# Minibinder design review: a Stephania TF-B3 domain

Target, a TF-B3 domain-containing protein from Stephania (possibly a single domain of it): MAETNYQGLLGEPDMPNRMRRAIDKLAINDENPTWVGSKKVLGNDSKVRLGRLVLPGESKLDELLRAEEKGRSVYTKMVDGDGEVWELDFNYWPSLKRYVFKREWAKILKKFGVETGWIVQIWCFRSTQNKPCFGVNVVNPLVNQNF

Starting design, a 77-residue minibinder: NDDDDDMSDDEYDRRVDAAFPEFKAIVRLAFARRGLTVTEDEALSMFFAFMFAVMSRGGLRTFLRELRELRAYVAAQ

In silico complex, binder last:
């Protein structure tokens, strides 16, 4: 019987192998992805029409970003758990003090059937163009325990 | 839908982000009249709940209109 440990899903997991392989092809040499954190998908995050994932007010992204990248919009890439590469507008909302993933987040919602309550697991790495890129894995904590 | 066709993604984000200080001022005024303080985190939670409720039946323009109506209602108290 599969039992979900919700607290264990909030900690740093092993990165999916297909994601790691795809990141290796995109990343600058010797760049290991860094764990950013996880987020529980909220109602607004799961709306395809809104097409936005609002990241928590975590300070870890500020530690991983260059000074010129903080608080700015960046057109970059994200890799999903299957290793598929998506285009990402990585944005910052200064009044809300939140980073936001947008544009092809909506396609991840559709591809995986993401719903409210799912967990998003996020890593950051540098591309060969030295831009911040992301690994984004989505997990259904109640049913996604098969192998 | 139709009103959102002319709006860039950057303009959409600017309007969403700019709505939060307005919403925060509104709820702080309403609660202060009852002797209650609203923290930043409480205002954030209320903002996303309000936005989710309105945007589930409309778009950003509907949300901004309802925010203006909320401000007017609270100001008239």
């Amino acid at each position: 019987m599969a039992e979900t440990n919700y607290q264990g899903l909030l900690g740093e997991p092993d990165m999916p192998n297909r994601m790691r392989r795809a990141i290796d092809k995109l990343a600058i040499n010797d760049e290991n992805p860094t764990w950013v954190g996880s987020k529980k998908v909220l109602g607004n995050d799961s709306k395809v029409r809104l097409g936005r994932l609002v990241l928590p007010g975590e300070s870890k992204l500020d530690e991983l970003l260059r000074a010129e990248e903080k608080g700015r919009s960046v057109y970059t890439k994200m890799v999903d758990g299957d290793g598929e590469v998506w285009e990402l507008d990585f944005n910052y909302w200064p009044s809300l003090k939140r980073y936001v993933f947008k544009r092809e987040w909506a396609k991840i919602l559709k591809k995986f059937g993401v719903e409210t309550g799912w967990i998003v697991q996020i890593w950051c790495f540098r591309s060969t163009q030295n831009k911040p890129c992301f690994g984004v894995n989505v997990v259904n904590p109640l049913v996604n325990q098969n192998f | 839908n139709d009103d959102d066709d002319d709006m860039s993604d950057d303009e959409y984000d600017r309007r969403v982000d700019a709505a939060f200080p307005e919403f925060k001022a509104i709820v702080r005024l309403a609660f202060a009249r009852r002797g209650l303080t609203v923290t930043e985190d409480e205002a954030l939670s209320m903002f996303f709940a309000f936005m989710f409720a309105v945007m589930s039946r409309g778009g950003l323009r509907t949300f901004l209109r309802e925010l203006r109506e909320l401000r007017a209602y609270v100001a008239a108290q």

The site spanned two stretches of the target. One ran from Leu42 to Glu58 and included Asn44, Leu50, Arg52 and Val54. The other, from Asn91 to Lys102, held Trp93, a Pro94–Ser95–Leu96 loop and several basic residues. The binder met them with its first two helices. All structures and binding outcomes here are predictions, with no experimental affinity measurements behind them.

## The Leu50 edge and the Trp93 loop

The first mutant was Met55→Asn/Gly59→Trp. Binder Met55, in helix 2, had rested against target Leu50, while Gly59, in a loop, had no consistent contact. The pair was expected to reduce affinity sharply, and the complex could not be modelled reliably. Losing a hydrophobic contact or forcing bulk into the loop could each have been responsible.

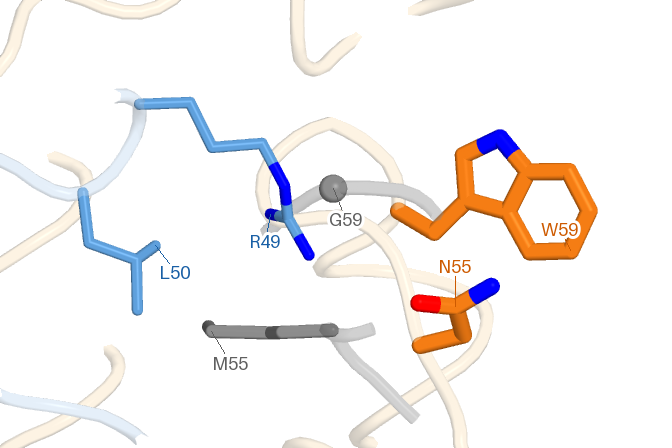
Met55→Asn/Gly59→Trp near target Arg49 and Leu50, with old side chains in gray, new ones in orange and target residues in blue. Each close-up shows one of several predicted models, with close polar atoms joined by dashes; the text counts only contacts that most of the models share.

Asp17→Gln/Glu40→Leu/Leu44→Val altered both helices. Asp17 had touched target Trp93, Pro94 and Ser95 and hydrogen-bonded to Ser95 and Leu96. Glu40 had no regular partner, and Leu44 only grazed target Leu96 and Arg98. This combination was expected to enhance affinity and became the best design so far. Gln17 kept Trp93 and a backbone hydrogen bond with Ser95, Leu40 lay against target Lys97, and Val44 settled onto Leu96 and Arg98. Closer nonpolar packing may explain the gain, though no mutation was tested alone.

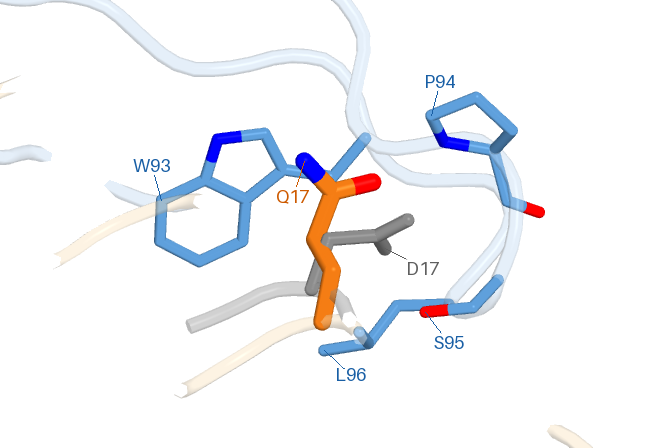
Asp17→Gln beside target Trp93, Pro94, Ser95 and Leu96.

## Helix 2 between Asn44 and Leu96

In Val44→Ile/Phe47→Tyr/Phe52→Leu, the first two binder residues had contacted target Leu96, with Val44 also reaching Arg98. Phe52 had covered target Gly43, Asn44 and Lys47. The mutant was expected to hurt. Ile44 kept its partners, but Tyr47 lost Leu96, Leu52 lost Asn44, and binder Asp9 let go of target Arg52. The tyrosine hydroxyl may have suited a nonpolar neighbor poorly.

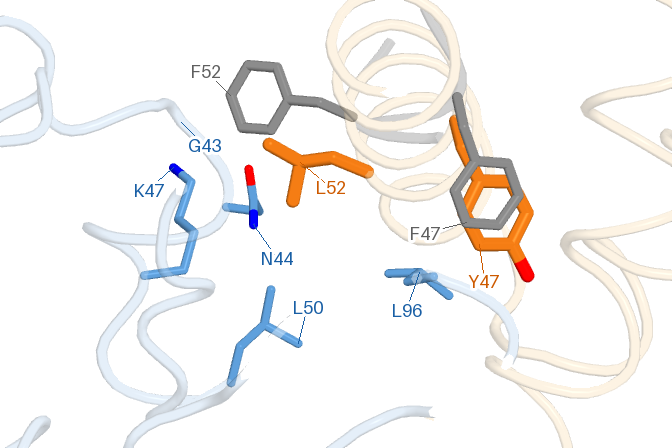
Phe52→Leu and Phe47→Tyr with target Gly43, Asn44, Lys47 and Leu96.

Next came Gln17→Glu/Phe48→Trp/Leu64→Phe. Gln17 had engaged target Trp93 and Ser95, Phe48 had sat among target Asn44, Val54, Trp93 and Leu96, and Leu64, in helix 3, had no steady contact. A large loss of affinity was expected. Glu17 added hydrogen bonds to Ser95, and Phe64 stayed clear of the target. Trp48 lost Leu96 but reached target Arg52 and hydrogen-bonded to Asp45. The indole may have been too large, although the contacts alone did not explain the drop.

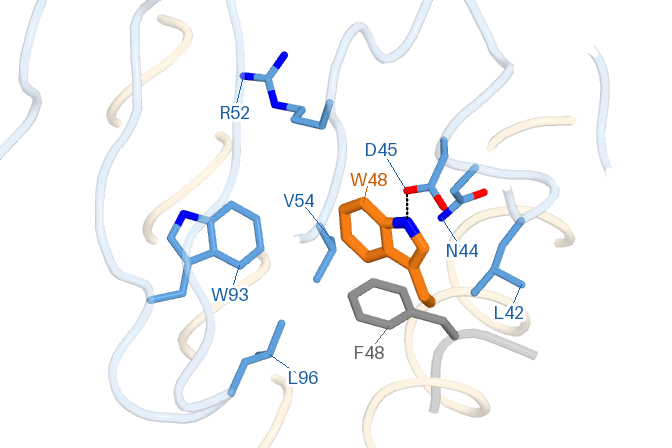
Phe48→Trp among target Asn44, Asp45, Arg52, Val54, Trp93 and Leu96.

## Around Arg52 and Lys102

Asp13→Lys/Asp41→Leu replaced two binder acids. Asp13 had formed salt bridges with target Arg52 and Lys102 while touching Trp93, and Asp41 had paired with target Arg98, close to the like-charged Glu58. This was expected to hurt badly, and no dependable binding mode emerged. A lysine between two positive side chains would probably be repelled, and leucine could not replace the Arg98 salt bridge.

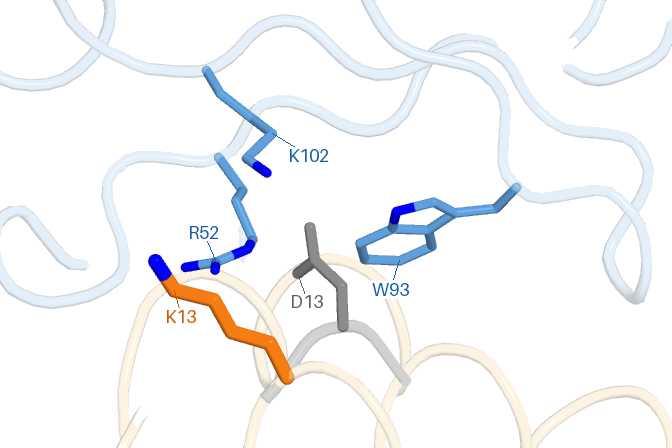
Asp13→Lys overlaid on the earlier design's pose, with target Arg52, Trp93 and Lys102.

Asp13→Asn/Pro21→Arg changed the same bridging aspartate along with a proline that had leaned on target Ser95. Affinity was expected to fall steeply. Asn13 still touched target Trp93 but made neither salt bridge, while Arg21 hydrogen-bonded to Ser95. Since asparagine nearly matches aspartate in shape, the missing charge was a likely cause, though the proline may also have mattered.

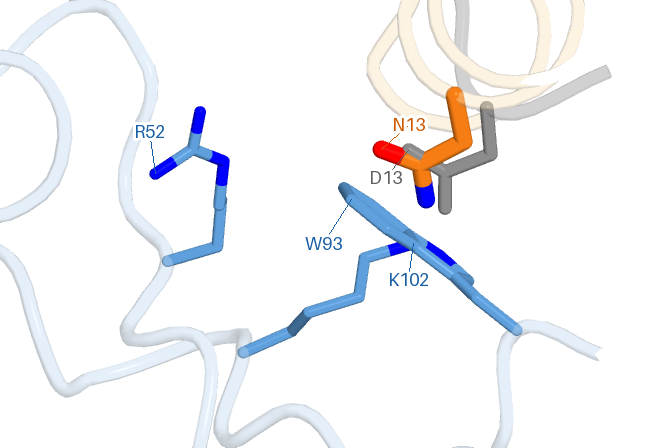
Asp13→Asn facing target Arg52, Trp93 and Lys102.

Before Asp9→Arg/Phe52→Ser, binder Asp9 had held target Arg52 through a salt bridge and a backbone hydrogen bond, and Phe52 had lain over target Gly43, Asn44 and Lys47. The pair was expected to help, and the next mutants were built on it. Arg9 hydrogen-bonded to the backbone of target Val48 and Arg49 and touched Leu50, while Ser52 only brushed Gly43 and Asn44. Binder Asp10 gained a salt bridge with target Lys102, but Asp13 lost its bridge to Arg52. The new backbone bonds, or a smaller residue over a polar patch, may have outweighed that loss.

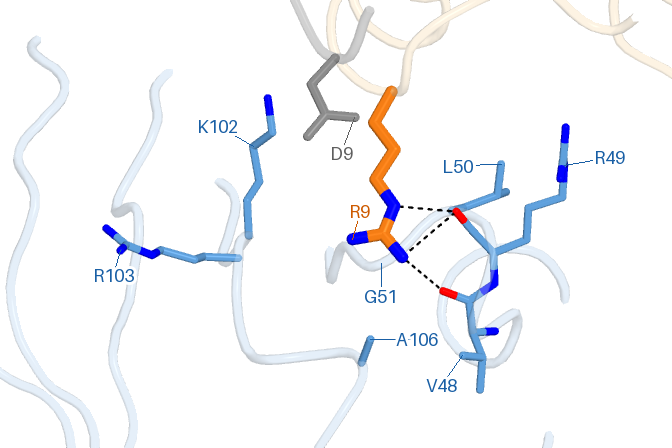
Asp9→Arg near target Val48, Arg49, Leu50 and Lys102.

Arg9→Ile/Met51→Lys exchanged that backbone-binding arginine and a methionine in light contact with target Asn44. It was expected to reduce affinity greatly. Ile9 touched target Arg49 without the hydrogen bonds. Lys51 bonded to Asn44 but brought a positive charge close to target Arg52. Either could have been costly, even with binder Asp13 paired to Arg52 again.

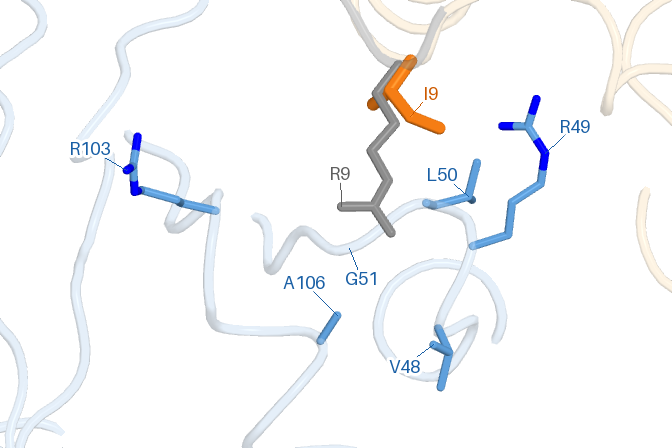
Arg9→Ile beside target Val48, Arg49 and Leu50.

Arg9→Asp/Phe48→Leu restored the original residue at position 9, where arginine had engaged target Val48, Arg49 and Leu50, and shrank a ring that had touched target Val54 and Leu96. Enhanced affinity was expected, making this the best design so far. Binder Asp9, Tyr12 and Asp13 all regained target Arg52, although Asp10 lost Lys102. Leu48 kept only Val54. The rebuilt cluster around Arg52 plausibly helped, as may the smaller side chain at 48. With Arg9 gone, Ser52 was the only mutation retained from the previous gain.

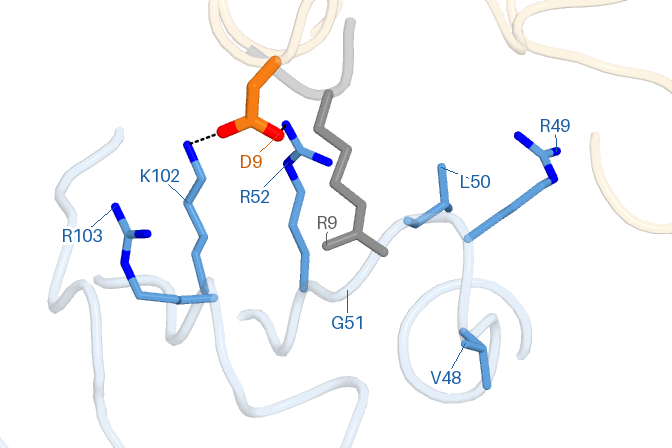
Arg9→Asp with target Arg49, Leu50, Arg52 and Lys102.

## The segment from Trp93 to Arg98

Leu40→Asp/Val44→Leu acted on the binder residues lying against target Lys97 and against Leu96 and Arg98, respectively. The mutant was expected to hurt considerably. Asp40 found no lasting partner despite the nearby lysine, much like the original glutamate. Leu44 kept both neighbors, but binder Leu48 lost target Val54 and Met55 lost target Asn44. Position 40 seemed to gain more from nonpolar contact than from opposite charge, and the larger Leu44 may have shifted the helix.

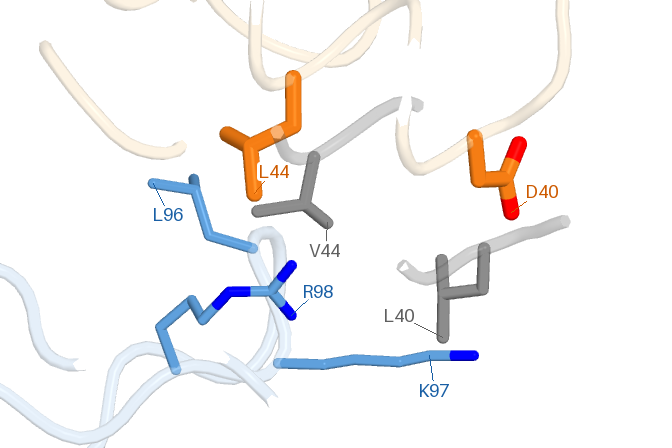
Val44→Leu and Leu40→Asp against target Leu96, Lys97 and Arg98.

With Gln17→Asp/Asp41→Asn, the residues replaced were a glutamine that had touched target Trp93 and Pro94 and bonded to Ser95, and the acid paired with target Arg98. Reduced affinity was expected. Asp17 recovered its original hydrogen bonds to target Ser95 and Leu96, whereas Asn41 made only a hydrogen bond to Arg98. The lost salt bridge may have mattered, and the extra bonds at 17 brought no net benefit.

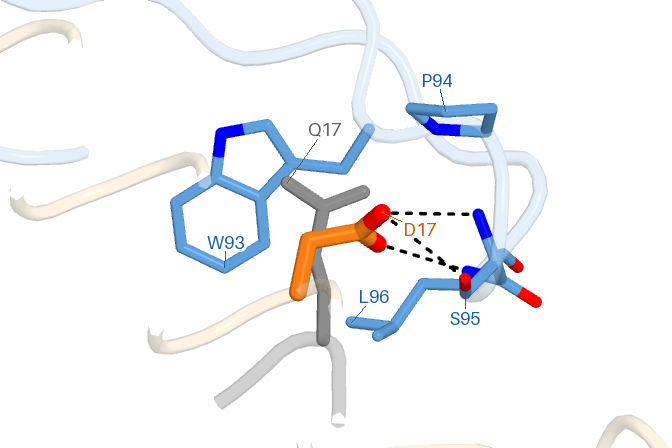
Gln17→Asp at target Trp93, Pro94, Ser95 and Leu96.

Asp9→Ile/Val44→Ile put isoleucine in place of a partner of target Arg52 and a partner of target Leu96 and Arg98. This was expected to hurt severely. Ile44 kept the same neighbors, but Ile9 lay against target Arg49 and Leu50 instead of Arg52. Binder Tyr12 also lost Arg52, and Val16 lost target Trp93. Both Ile9 mutants fared poorly, suggesting that this position needed a polar anchor.

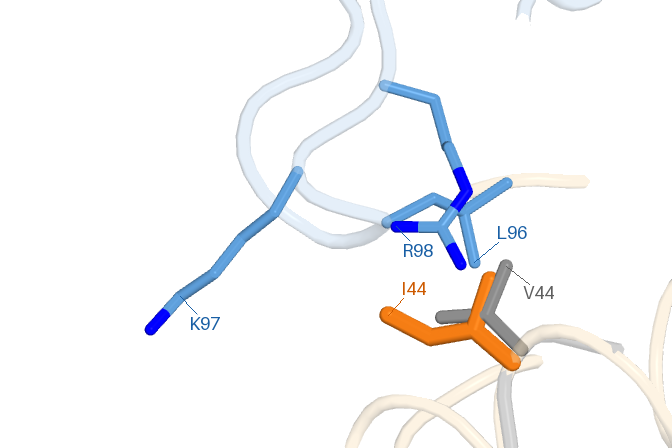
Val44→Ile next to target Leu96, Lys97 and Arg98.

## The Trp93 face and its flanking charges

Asp13→Glu/Met51→Asn lengthened the acid bridging target Arg52 and Lys102 and replaced the methionine that skimmed target Asn44. The expected reduction in affinity was large. Glu13 kept Arg52 and Trp93 but lost Lys102, and Asn51 hydrogen-bonded to Asn44. Binder Asp9 switched to target Arg49, and Tyr12 also left Arg52. The longer acid may have disturbed this cluster, though the polar residue at 51 could share the blame.

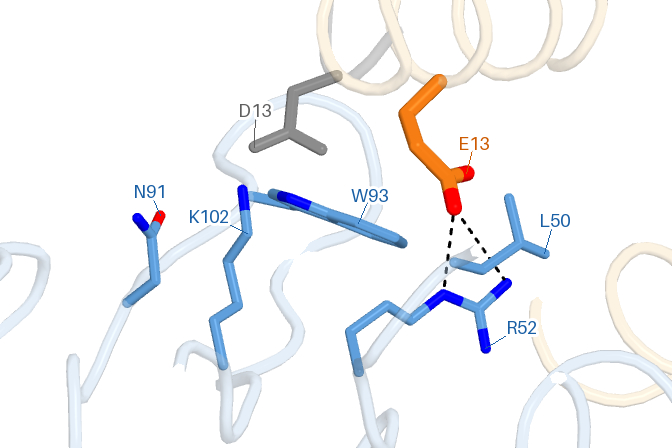
Asp13→Glu among target Arg52, Asn91, Trp93 and Lys102.

In Val16→Ala/Asp41→Tyr, the valine had rested on target Trp93 and the aspartate had paired with target Arg98. These changes were expected to do major harm, and the binder's placement became uncertain. Alanine probably covered less of the indole, while tyrosine traded a charge for bulk.

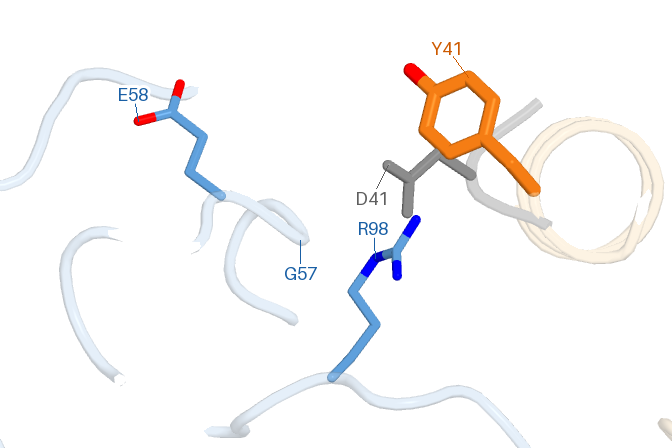
Asp41→Tyr near target Gly57, Glu58 and Arg98.

Asp13→Glu/Met51→Leu revisited the bridge between target Arg52 and Lys102 and the faint contact with target Asn44. It was expected to reduce affinity, though less than the Asn51 version. Glu13 now held both salt bridges and hydrogen-bonded to target Asn91, while Leu51 remained at the fringe of Asn44. These contacts did not explain the loss. Because the two mutants differed only at 51, leucine appeared better tolerated there than asparagine.

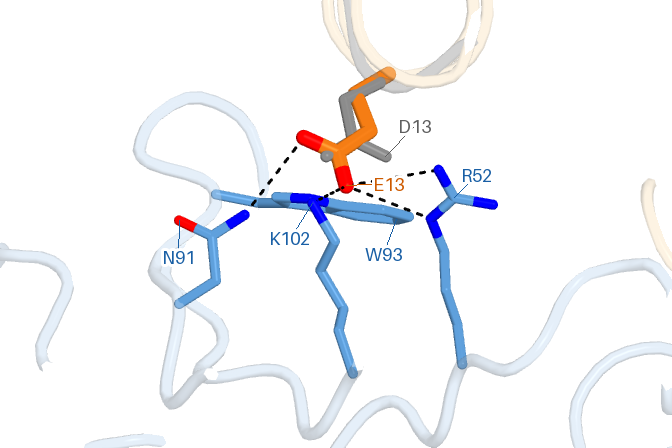
Asp13→Glu with target Arg52, Asn91, Trp93 and Lys102.

Gln17→Asp/Met51→Lys changed the residue touching target Trp93, Pro94 and Ser95, together with the methionine near target Asn44. A steep drop in affinity was expected. Asp17 again hydrogen-bonded to target Ser95 and Leu96, but Lys51 had no stable partner. Binder Leu40 lost target Lys97, and Ser52 lost target Gly43 and its bond to the Asn44 backbone. As both Lys51 mutants did badly, positive charge there may have unsettled helix 2.

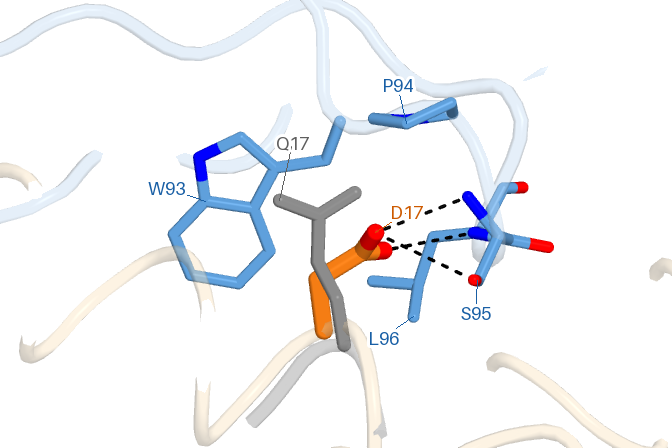
Gln17→Asp beside target Trp93, Pro94, Ser95 and Leu96.

## Packing around Leu96 and Val54

Phe20→Gln/Leu40→Pro/Val44→Ile involved binder residues that had touched target Ser95 and Leu96, Lys97, and Leu96 and Arg98, in that order. The mutant was expected to hurt greatly and yielded no trustworthy complex. Glutamine removed aromatic cover from Leu96, and proline may have distorted helix 2.

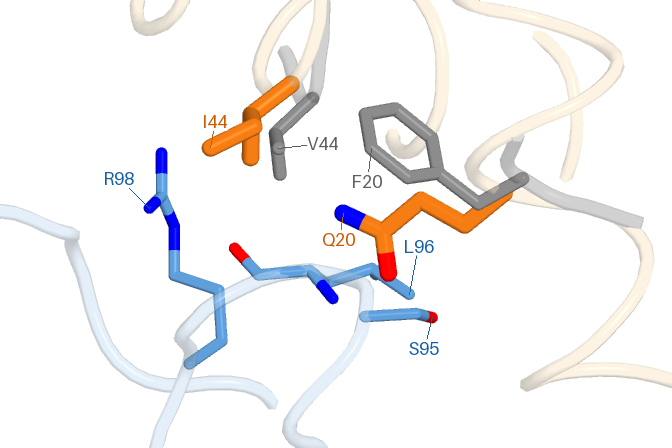
Phe20→Gln and Val44→Ile laid onto the earlier design's pose, with target Ser95, Leu96 and Arg98.

Val16→Tyr/Val44→Ala/Phe47→Met reshaped the valine on target Trp93, the valine on target Leu96 and Arg98, and another neighbor of Leu96. Affinity was expected to be much reduced, and again the binding mode was unresolved. Tyrosine may have crowded Trp93 while the other mutations loosened the fit around Leu96.

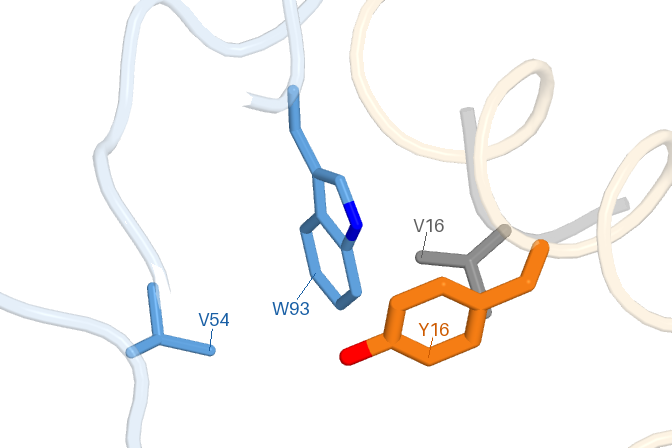
Val16→Tyr superimposed on the earlier design's pose, near target Val54 and Trp93.

Pro21→Val/Val44→Met/Gly59→Ala changed residues that had met target Ser95, met Leu96 and Arg98, and grazed Arg49, respectively. This was expected to hurt substantially. Val21 scarcely reached Ser95, Met44 kept its neighbors, and Ala59 had no steady contact. Binder Asp9 and Asp13 both lost their salt bridges to target Arg52, suggesting a shift of the whole binder that could not be traced to one mutation.

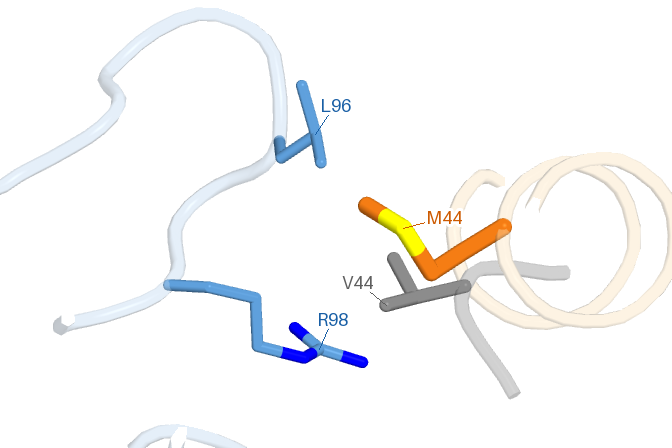
Val44→Met against target Leu96 and Arg98.

## What the target wants from a binder

The best design overall carried Asp17→Gln/Glu40→Leu/Leu44→Val/Phe48→Leu/Phe52→Ser. Its interface was confidently modelled, and it was expected to enhance affinity greatly over the start.

Final design: NDDDDDMSDDEYDRRVQAAFPEFKAIVRLAFARRGLTVTLDEAVSMFLAFMSAVMSRGGLRTFLRELRELRAYVAAQ

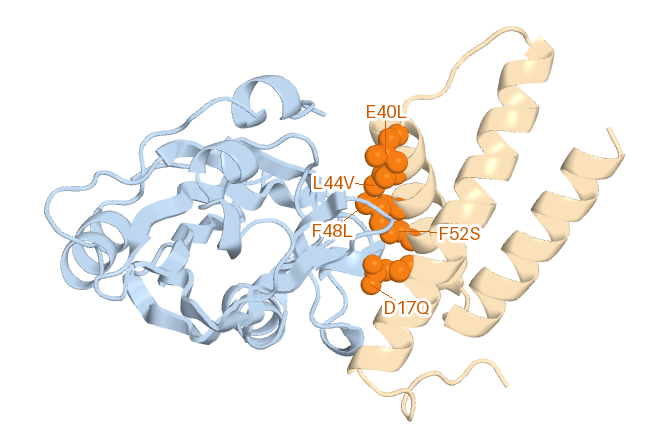
The whole final complex, with the target in pale blue, the binder in pale orange and side chains that differ from the start as orange spheres.

The predictions favored well-placed acids against this basic surface: binder Asp13 between target Arg52 and Lys102, Asp9 at Arg52 alongside Tyr12, and Asp41 at target Arg98. Arginine was also workable at position 9, apparently through backbone hydrogen bonds.

Between those charges, the predictions favored closely fitting, mostly nonpolar side chains. Binder Val16 and Gln17 met target Trp93, Pro21 met Ser95, and Phe20, Val44 and Phe47 surrounded Leu96. Binder Leu40 lay along target Lys97, Leu48 on Val54 and Met55 on Leu50, while a small polar Ser52 bonded to the backbone of target Asn44.

The predictions argued against replacing Asp13, even with glutamate, removing the charge at 41, or resizing the valines at 16 and 44. They also disfavored isoleucine at 9, an acid at 40, tryptophan at 48, and lysine or asparagine at 51. Because every mutant combined changes, these preferences remain inferences, and added hydrogen bonds alone were a poor guide to predicted affinity.